A phenylalanine on a β-strand of the target offers an aromatic face to the binder, amid a site that also includes an open strand edge and several lysines. The target is RsmD, a 16S rRNA (guanine(966)-N(2))-methyltransferase from an unclassified Bacteroidota, and the design is a 74-residue minibinder. All structures and binding outcomes described here are computed; none is measured.

Target sequence: MRIVTGFLGGRSFSPSNDFPARPTKDLAKESVFNIINNYFEFKDISTLDLFGGTGNITYEFISRGVNFATVVENEVKCVKFIKETSVKFKITDNIMIIKNDVYKYLENCNSKYDIIFADPPYDSDSINLIPQLVFKNNILKDSGWLIVEHPKEVSFQMKENIFDQRKYGKSFFSFFKHN

Starting design: QHNHHHDPHNREARRRFFKQFRQQYGSNPDDSGDDDDDDDNVLVIDGDNEEQLNEIANFLQQMQRAEEDEERRQ

Co-folded model of the target and the binder:
Amino acid sequence: MRIVTGFLGGRSFSPSNDFPARPTKDLAKESVFNIINNYFEFKDISTLDLFGGTGNITYEFISRGVNFATVVENEVKCVKFIKETSVKFKITDNIMIIKNDVYKYLENCNSKYDIIFADPPYDSDSINLIPQLVFKNNILKDSGWLIVEHPKEVSFQMKENIFDQRKYGKSFFSFFKHN
Amino acid sequence: QHNHHHDPHNREARRRFFKQFRQQYGSNPDDSGDDDDDDDNVLVIDGDNEEQLNEIANFLQQMQRAEEDEERRQ
């Protein structure tokens, strides 16, 4: 895995072969972050990375200038890998790791974020719940975006909040905002 | 972060918060090692601890207010 752009650009991180998370492909990540960059100043935003996995998305946010990146991950191996990688990249002051189940965190969250990114397991029956919880609990700032990576088969009930959708291989990215 | 002259108080405030948070709550909930390692400065929040979640929320609000105040002075 490789960080695409920013002060960490070109650095790599390699989880073990039995790692319990699937990272977003470099091409998809580059394209999605270029879209974000057209509308946001990374240094001025707070970000939430749901189902953090290897930390792939979070490192890209920080590399592009995010000062306060939050990542939610429940797997001990993933949390440990993110800690170790954060030390290696010298970004320990930019990252906040929340060890929790994502859906439980969204139910209890009292914070608001400019960008929320979610890469849930593709076999999850609960992918549709992510936008519902984010909007119900007011976790997204007024001008913020929720971005959900999902397979083709997922259909969201909050269609009026979707303003863009992108496809990269078999993966879809649906972009949500307030009306 | 491209221009560190314009963000010194956010960086210092962030470091102070992380230090105070680690002093108050001690160990990370996922820490299975007890090596003497300098990387203990990674902030790990117990998401089942409402007090820790509230402190994170307050910290994020403080950083947003500080940025807004700086913009008004410029």

At the start, the binder's strand, including Leu43 and Ile45, pairs with the backbone of target Ile97 and Lys99. Its first helix meets target Phe68 and Asp93, and its second runs across Phe68, Met96 and Tyr105. Each trial applies swaps to the running best, initially this design, and is judged against it.

## Trial 1: positions 14, 48 and 56

R14M+D48T+I56L leaves computed binding about level, so the running best stands. Binder Met14 gives up arginine's hydrogen bond to the target Asp93 backbone but lies against Phe68, Asp93 and Met96. Binder Thr48 loses the salt bridge to target Lys104, while Leu56 extends to target Ile98. Added nonpolar contact may offset the polar losses.

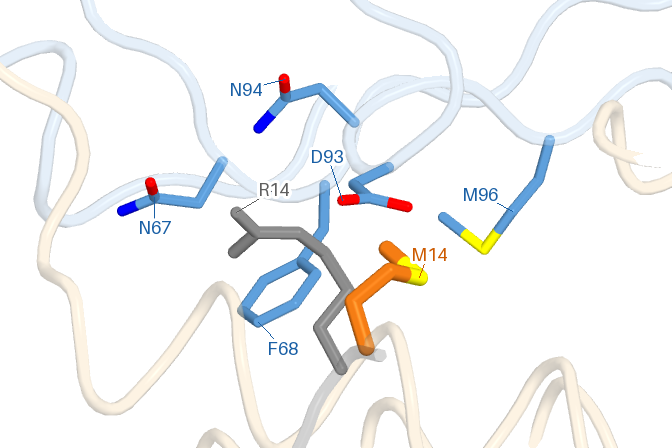
R14M near target Phe68, Asp93 and Met96, with the old side chain gray, the new one orange and target residues blue. Each close-up shows one of several predicted models, with close polar atoms joined by dashes; the description keeps to bonds found in a majority of the models.

## Trial 2: positions 14, 18 and 30

R14Q+F18Y+D30S is predicted to bind worse and is set aside. The binder shifts, and its Tyr18 hydrogen-bonds to the backbone of target Thr92 and Ile95. However, its Gln14 loses the bond to target Asp93, and its Ser30 lacks the charge that paired with target Lys83. These losses may outweigh the tyrosine's gains.

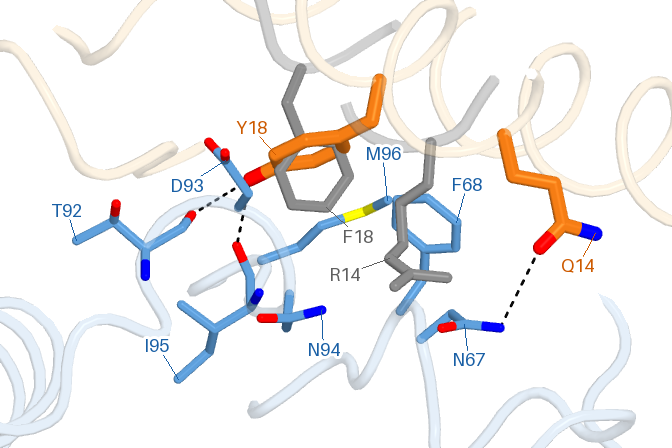
F18Y and R14Q near target Phe68, Thr92, Asp93 and Ile95, with the old binder laid onto the new pose.

## Trial 3: positions 18 and 42

F18W+V42I underperforms in silico and is dropped. Binder Trp18 rests on target Phe68 instead of Asp93, and Ile42 adds contact with target Ile95. Meanwhile, binder Arg14 loses its hydrogen bond and Phe59 leaves target Phe68, suggesting that the extra bulk disturbs neighbouring contacts.

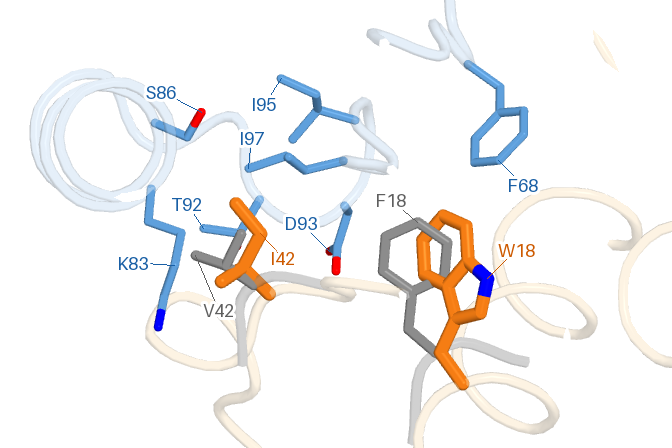
V42I and F18W near target Phe68, Lys83, Asp93 and Ile95.

## Trial 4: positions 1, 46 and 57

With Q1V+D46S+A57E, computed binding goes down, and the swaps are discarded. Binder positions 1 and 46 contribute little contact before or after. Binder Glu57 hydrogen-bonds to target Asn110 and Ser111, where alanine simply packed, but the pose moves. The cost may lie along the strand, where binder Ile45 leaves target Ile98 and Gly47 loses its bond to target Asn100.

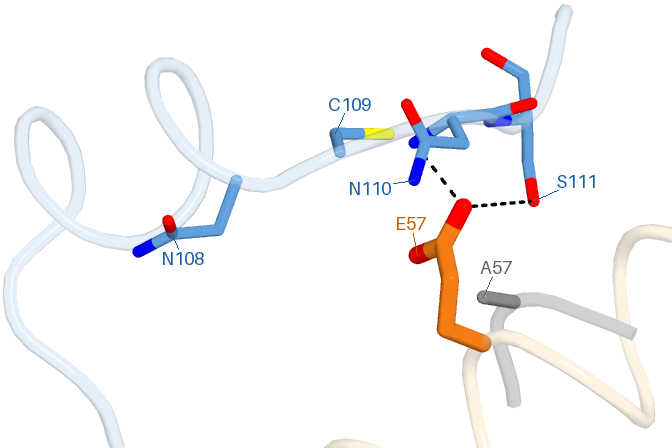
A57E beside target Cys109, Asn110 and Ser111, with the old binder overlaid on the new pose.

## Trial 5: positions 14 and 30

R14H+D30P is expected to hurt and is not kept. Binder His14 preserves arginine's contacts with target Phe68 and Asp93, whereas Pro30 forfeits the salt bridge to target Lys83. Both trials that remove binder Asp30 fare worse, hinting that its charge matters, although both also change position 14.

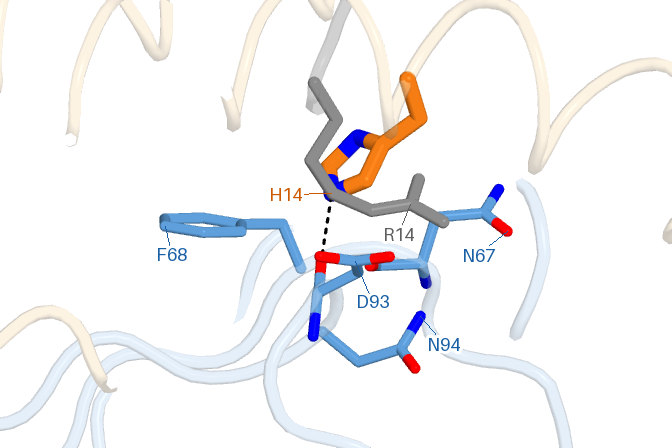
R14H beside target Phe68 and Asp93.

## Trial 6: positions 29, 59 and 64

P29L+F59I+Q64N is less likely to bind, by the model, so the starting design remains. In a shifted pose, binder Leu29 reaches target Val79, but Ile59 misses the target Phe68 that phenylalanine touched. The shorter binder Asn64 loses the hydrogen bond to target Lys141. Weaker anchoring of the second helix is a plausible cause.

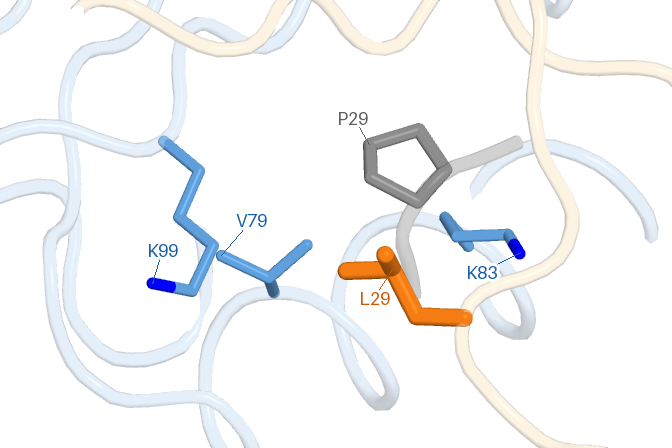
P29L near target Val79, Lys83 and Lys99, with the old binder superimposed on the new pose.

## Trial 7: positions 18, 61 and 67

F18V+Q61N+E67M makes no clear difference to predicted binding and is not adopted. Binder Met67 rests against target Asp44, removing a like-charge pairing, while Asn61 only grazes target Asn110. Binder Val18 loses touch with the target, but Arg14 adds bonds to the backbone of target Thr92 and Ile95, perhaps compensating.

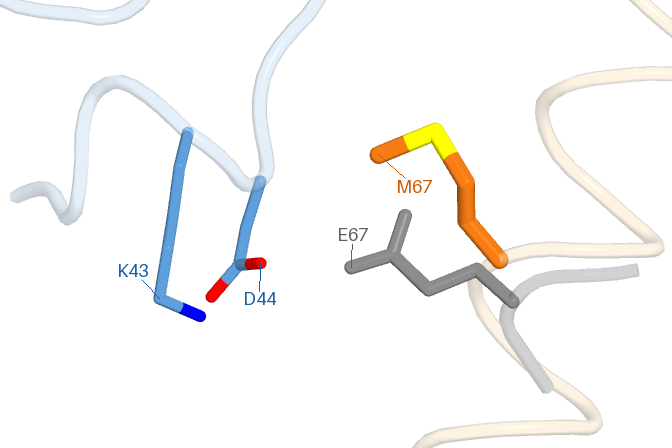
E67M beside target Lys43 and Asp44.

## Trial 8: positions 14, 31 and 47

R14Y+D31E+G47N is predicted to bind worse and is dropped. The model cannot place this binder reliably, so contacts cannot explain the result. Binder Asp31 had no steady partner, but Gly47 bonded to target Lys99 and Asn100, and a side chain there might strain the backbone. Replacing binder Arg14 could also be responsible.

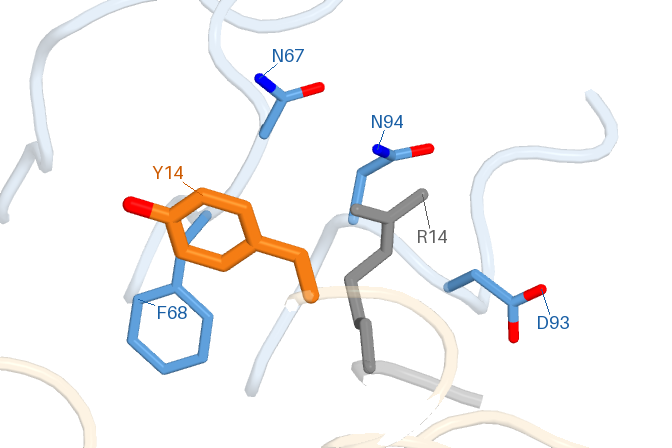
R14Y with target Asn67, Phe68 and Asp93.

## Trial 9: positions 14 and 42

R14N+V42W performs about equally in silico, leaving the running best unchanged. Binder Asn14 retains only target Phe68, and Trp42 retains only target Thr92. The pose moves, breaking the backbone bond between binder Leu43 and target Ile97, while binder Phe17 finds target Phe68. The contacts do not readily explain why these losses cost so little.

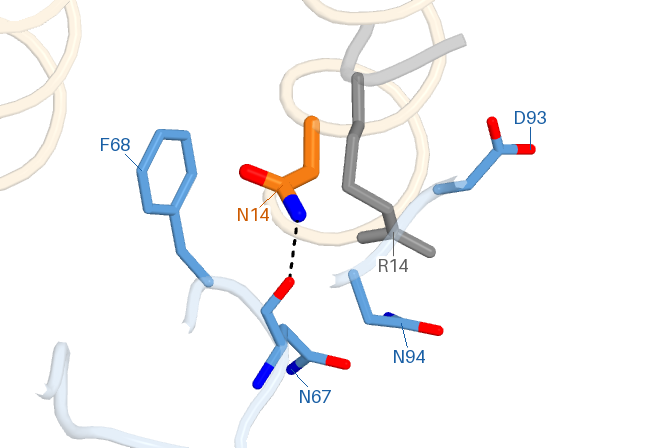
R14N near target Phe68, Asp93 and Asn94.

## Trial 10: positions 45, 53 and 59

Computed binding falls sharply with I45R+L53I+F59V, which is discarded. No dependable pose emerges. The replaced binder residues covered nonpolar target surface: Ile45 on Met96 and Ile98, Leu53 on Tyr105, and Phe59 on Phe68. Burying arginine's charge is probably unfavourable, but the three effects cannot be separated.

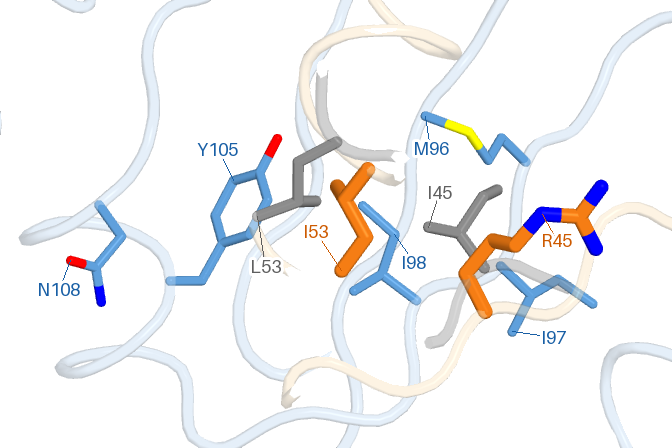
I45R and L53I with target Met96, Ile98 and Tyr105.

## Trial 11: positions 60, 63 and 74

L60R+M63L+Q74R is predicted to bind better and becomes the running best. Binder Arg60 keeps leucine's contact with target Tyr113 and adds hydrogen bonds to Ser46 and the Lys112 backbone. Binder Leu63 takes over contact with target Phe68, which methionine did not steadily touch, and Arg74 stays free. Arginine's long stalk and polar tip seem suited to this mixed surface, though the credit may be shared.

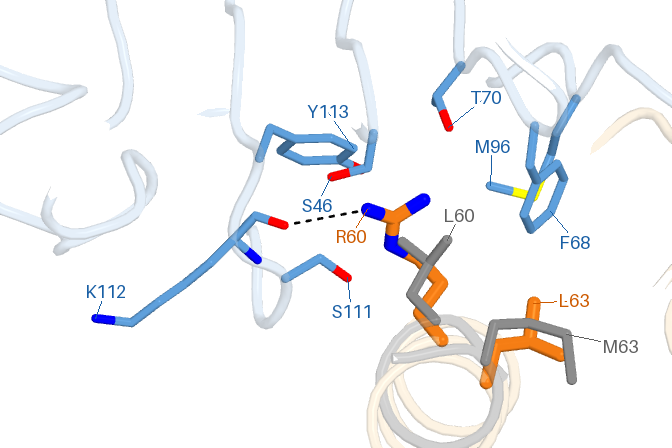
L60R and M63L among target Ser46, Phe68, Lys112 and Tyr113.

## Trial 12: positions 29, 45 and 57

P29F+I45V+A57Q outperforms the running best in silico and replaces it. Binder Phe29 lies on target Val76 and Lys99, where proline had no lasting contact. Binder Val45 preserves the strand pairing and nonpolar packing, and Gln57 adds hydrogen bonds to target Asn108 and Asn110. A broader interface may explain the gain, even though binder Arg60 loses its bond to target Ser46.

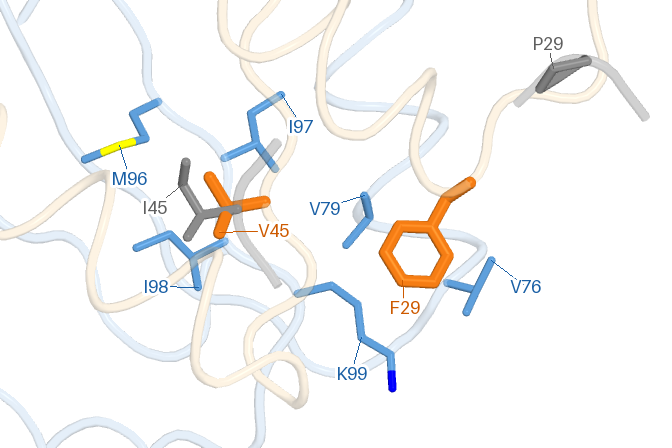
I45V and P29F near target Val76, Met96, Ile98 and Lys99.

## Trial 13: positions 14 and 15

R14Y+R15E is predicted to bind far worse and is set aside. Binder Tyr14 still touches target Phe68 but loses arginine's bonds to the backbone of Asn67 and Asp93. Binder Glu15 loses the salt bridge to target Asp93, and its negative charge is probably repelled there.

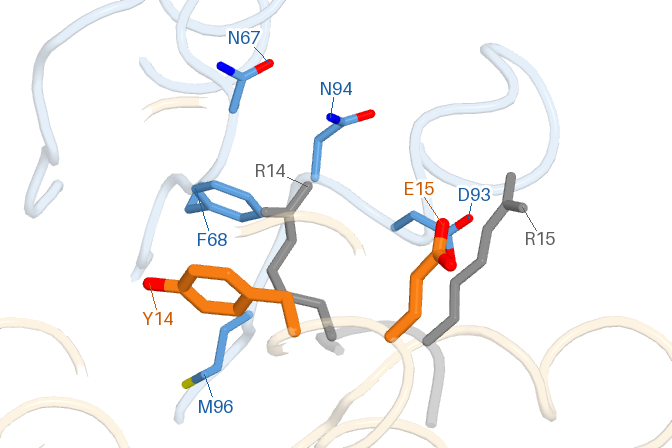
R14Y and R15E near target Asn67, Phe68 and Asp93.

## Trial 14: positions 14 and 53

R14A+L53I is much less likely to bind, by the model, and is not carried forward. Binder Ala14 makes none of arginine's contacts, and Ile53 leaves target Tyr105, only brushing Ile98. Both trials containing L53I fall steeply, so a β-branched side chain may fit poorly here, though neither tests it alone.

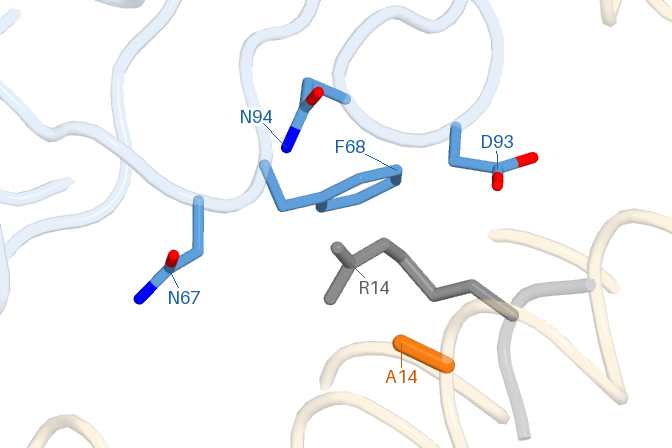
R14A near target Asn67, Phe68 and Asp93.

## Trial 15: positions 56 and 63

Computed binding holds roughly steady with I56V+L63F, and the running best is retained. Binder Val56 keeps target Met96 but loses Ile98, and Phe63 only skims target Phe68, which leucine packed against. Both positions appear to tolerate some change in nonpolar shape.

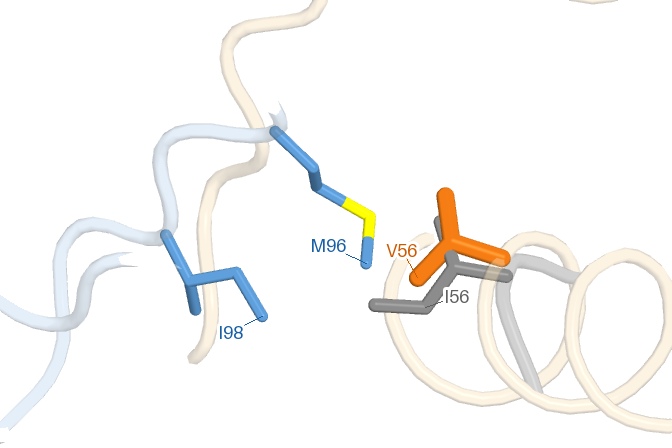
I56V beside target Met96 and Ile98.

## Trial 16: positions 53 and 64

L53F+Q64N is expected to help and becomes the running best. Binder Phe53 spans target Tyr105 and Asn108, plausibly because its ring offers a wider face than leucine. Binder Asn64 hydrogen-bonds to the target Lys112 backbone, whereas glutamine by now only grazed Lys141. Q64N found no partner in trial 6, so its contribution seems to depend on its surroundings.

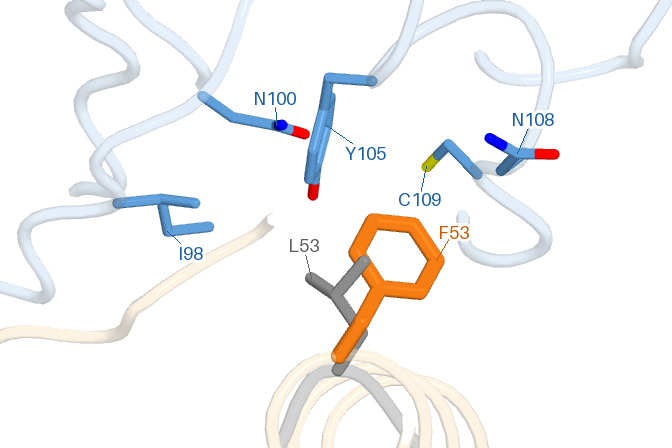
L53F near target Ile98, Tyr105 and Asn108.

The overall best design carries the swaps from trials 11, 12 and 16. It is predicted to bind far better than the start, and its interface is modelled with confidence.

Final design: QHNHHHDPHNREARRRFFKQFRQQYGSNFDDSGDDDDDDDNVLVVDGDNEEQFNEIQNFRQQLNRAEEDEERRR

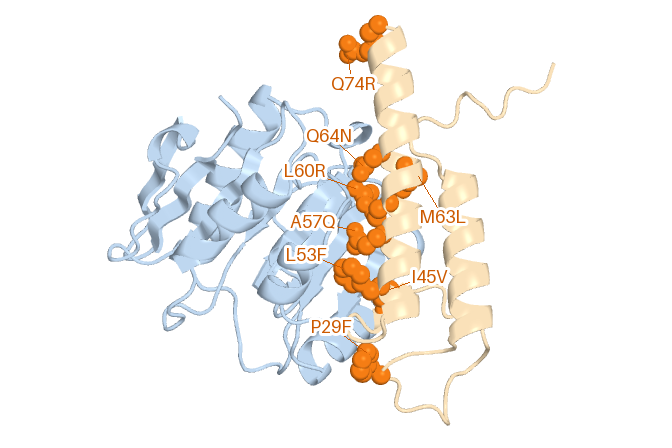
The final complex, with the target pale blue, the binder pale orange and side chains that differ from the start shown as orange spheres.

The predictions favour a binder whose strand pairs with target Ile97 and Lys99, with nonpolar residues at binder positions 43, 45 and 56 covering Met96 and Ile98. Binder Phe59 and Leu63 cover target Phe68, while aromatic rings at 29 and 53 suit Val76 and Tyr105. Polar side chains, here binder Gln57, Arg60 and Asn64, suit the target loop from Asn110 to Lys112. The favoured charges are complementary: binder arginines at 14 and 15 beside target Asp93, and binder Asp30 beside target Lys83. Position 14 has some latitude, since methionine and asparagine appear in designs with little predicted change.

Although no swap is tested alone, the predictions argue against charge at binder position 45, an acid at 15, alanine or tyrosine at 14, removal of Asp30 or Gly47, and β-branched residues at 53 or 59.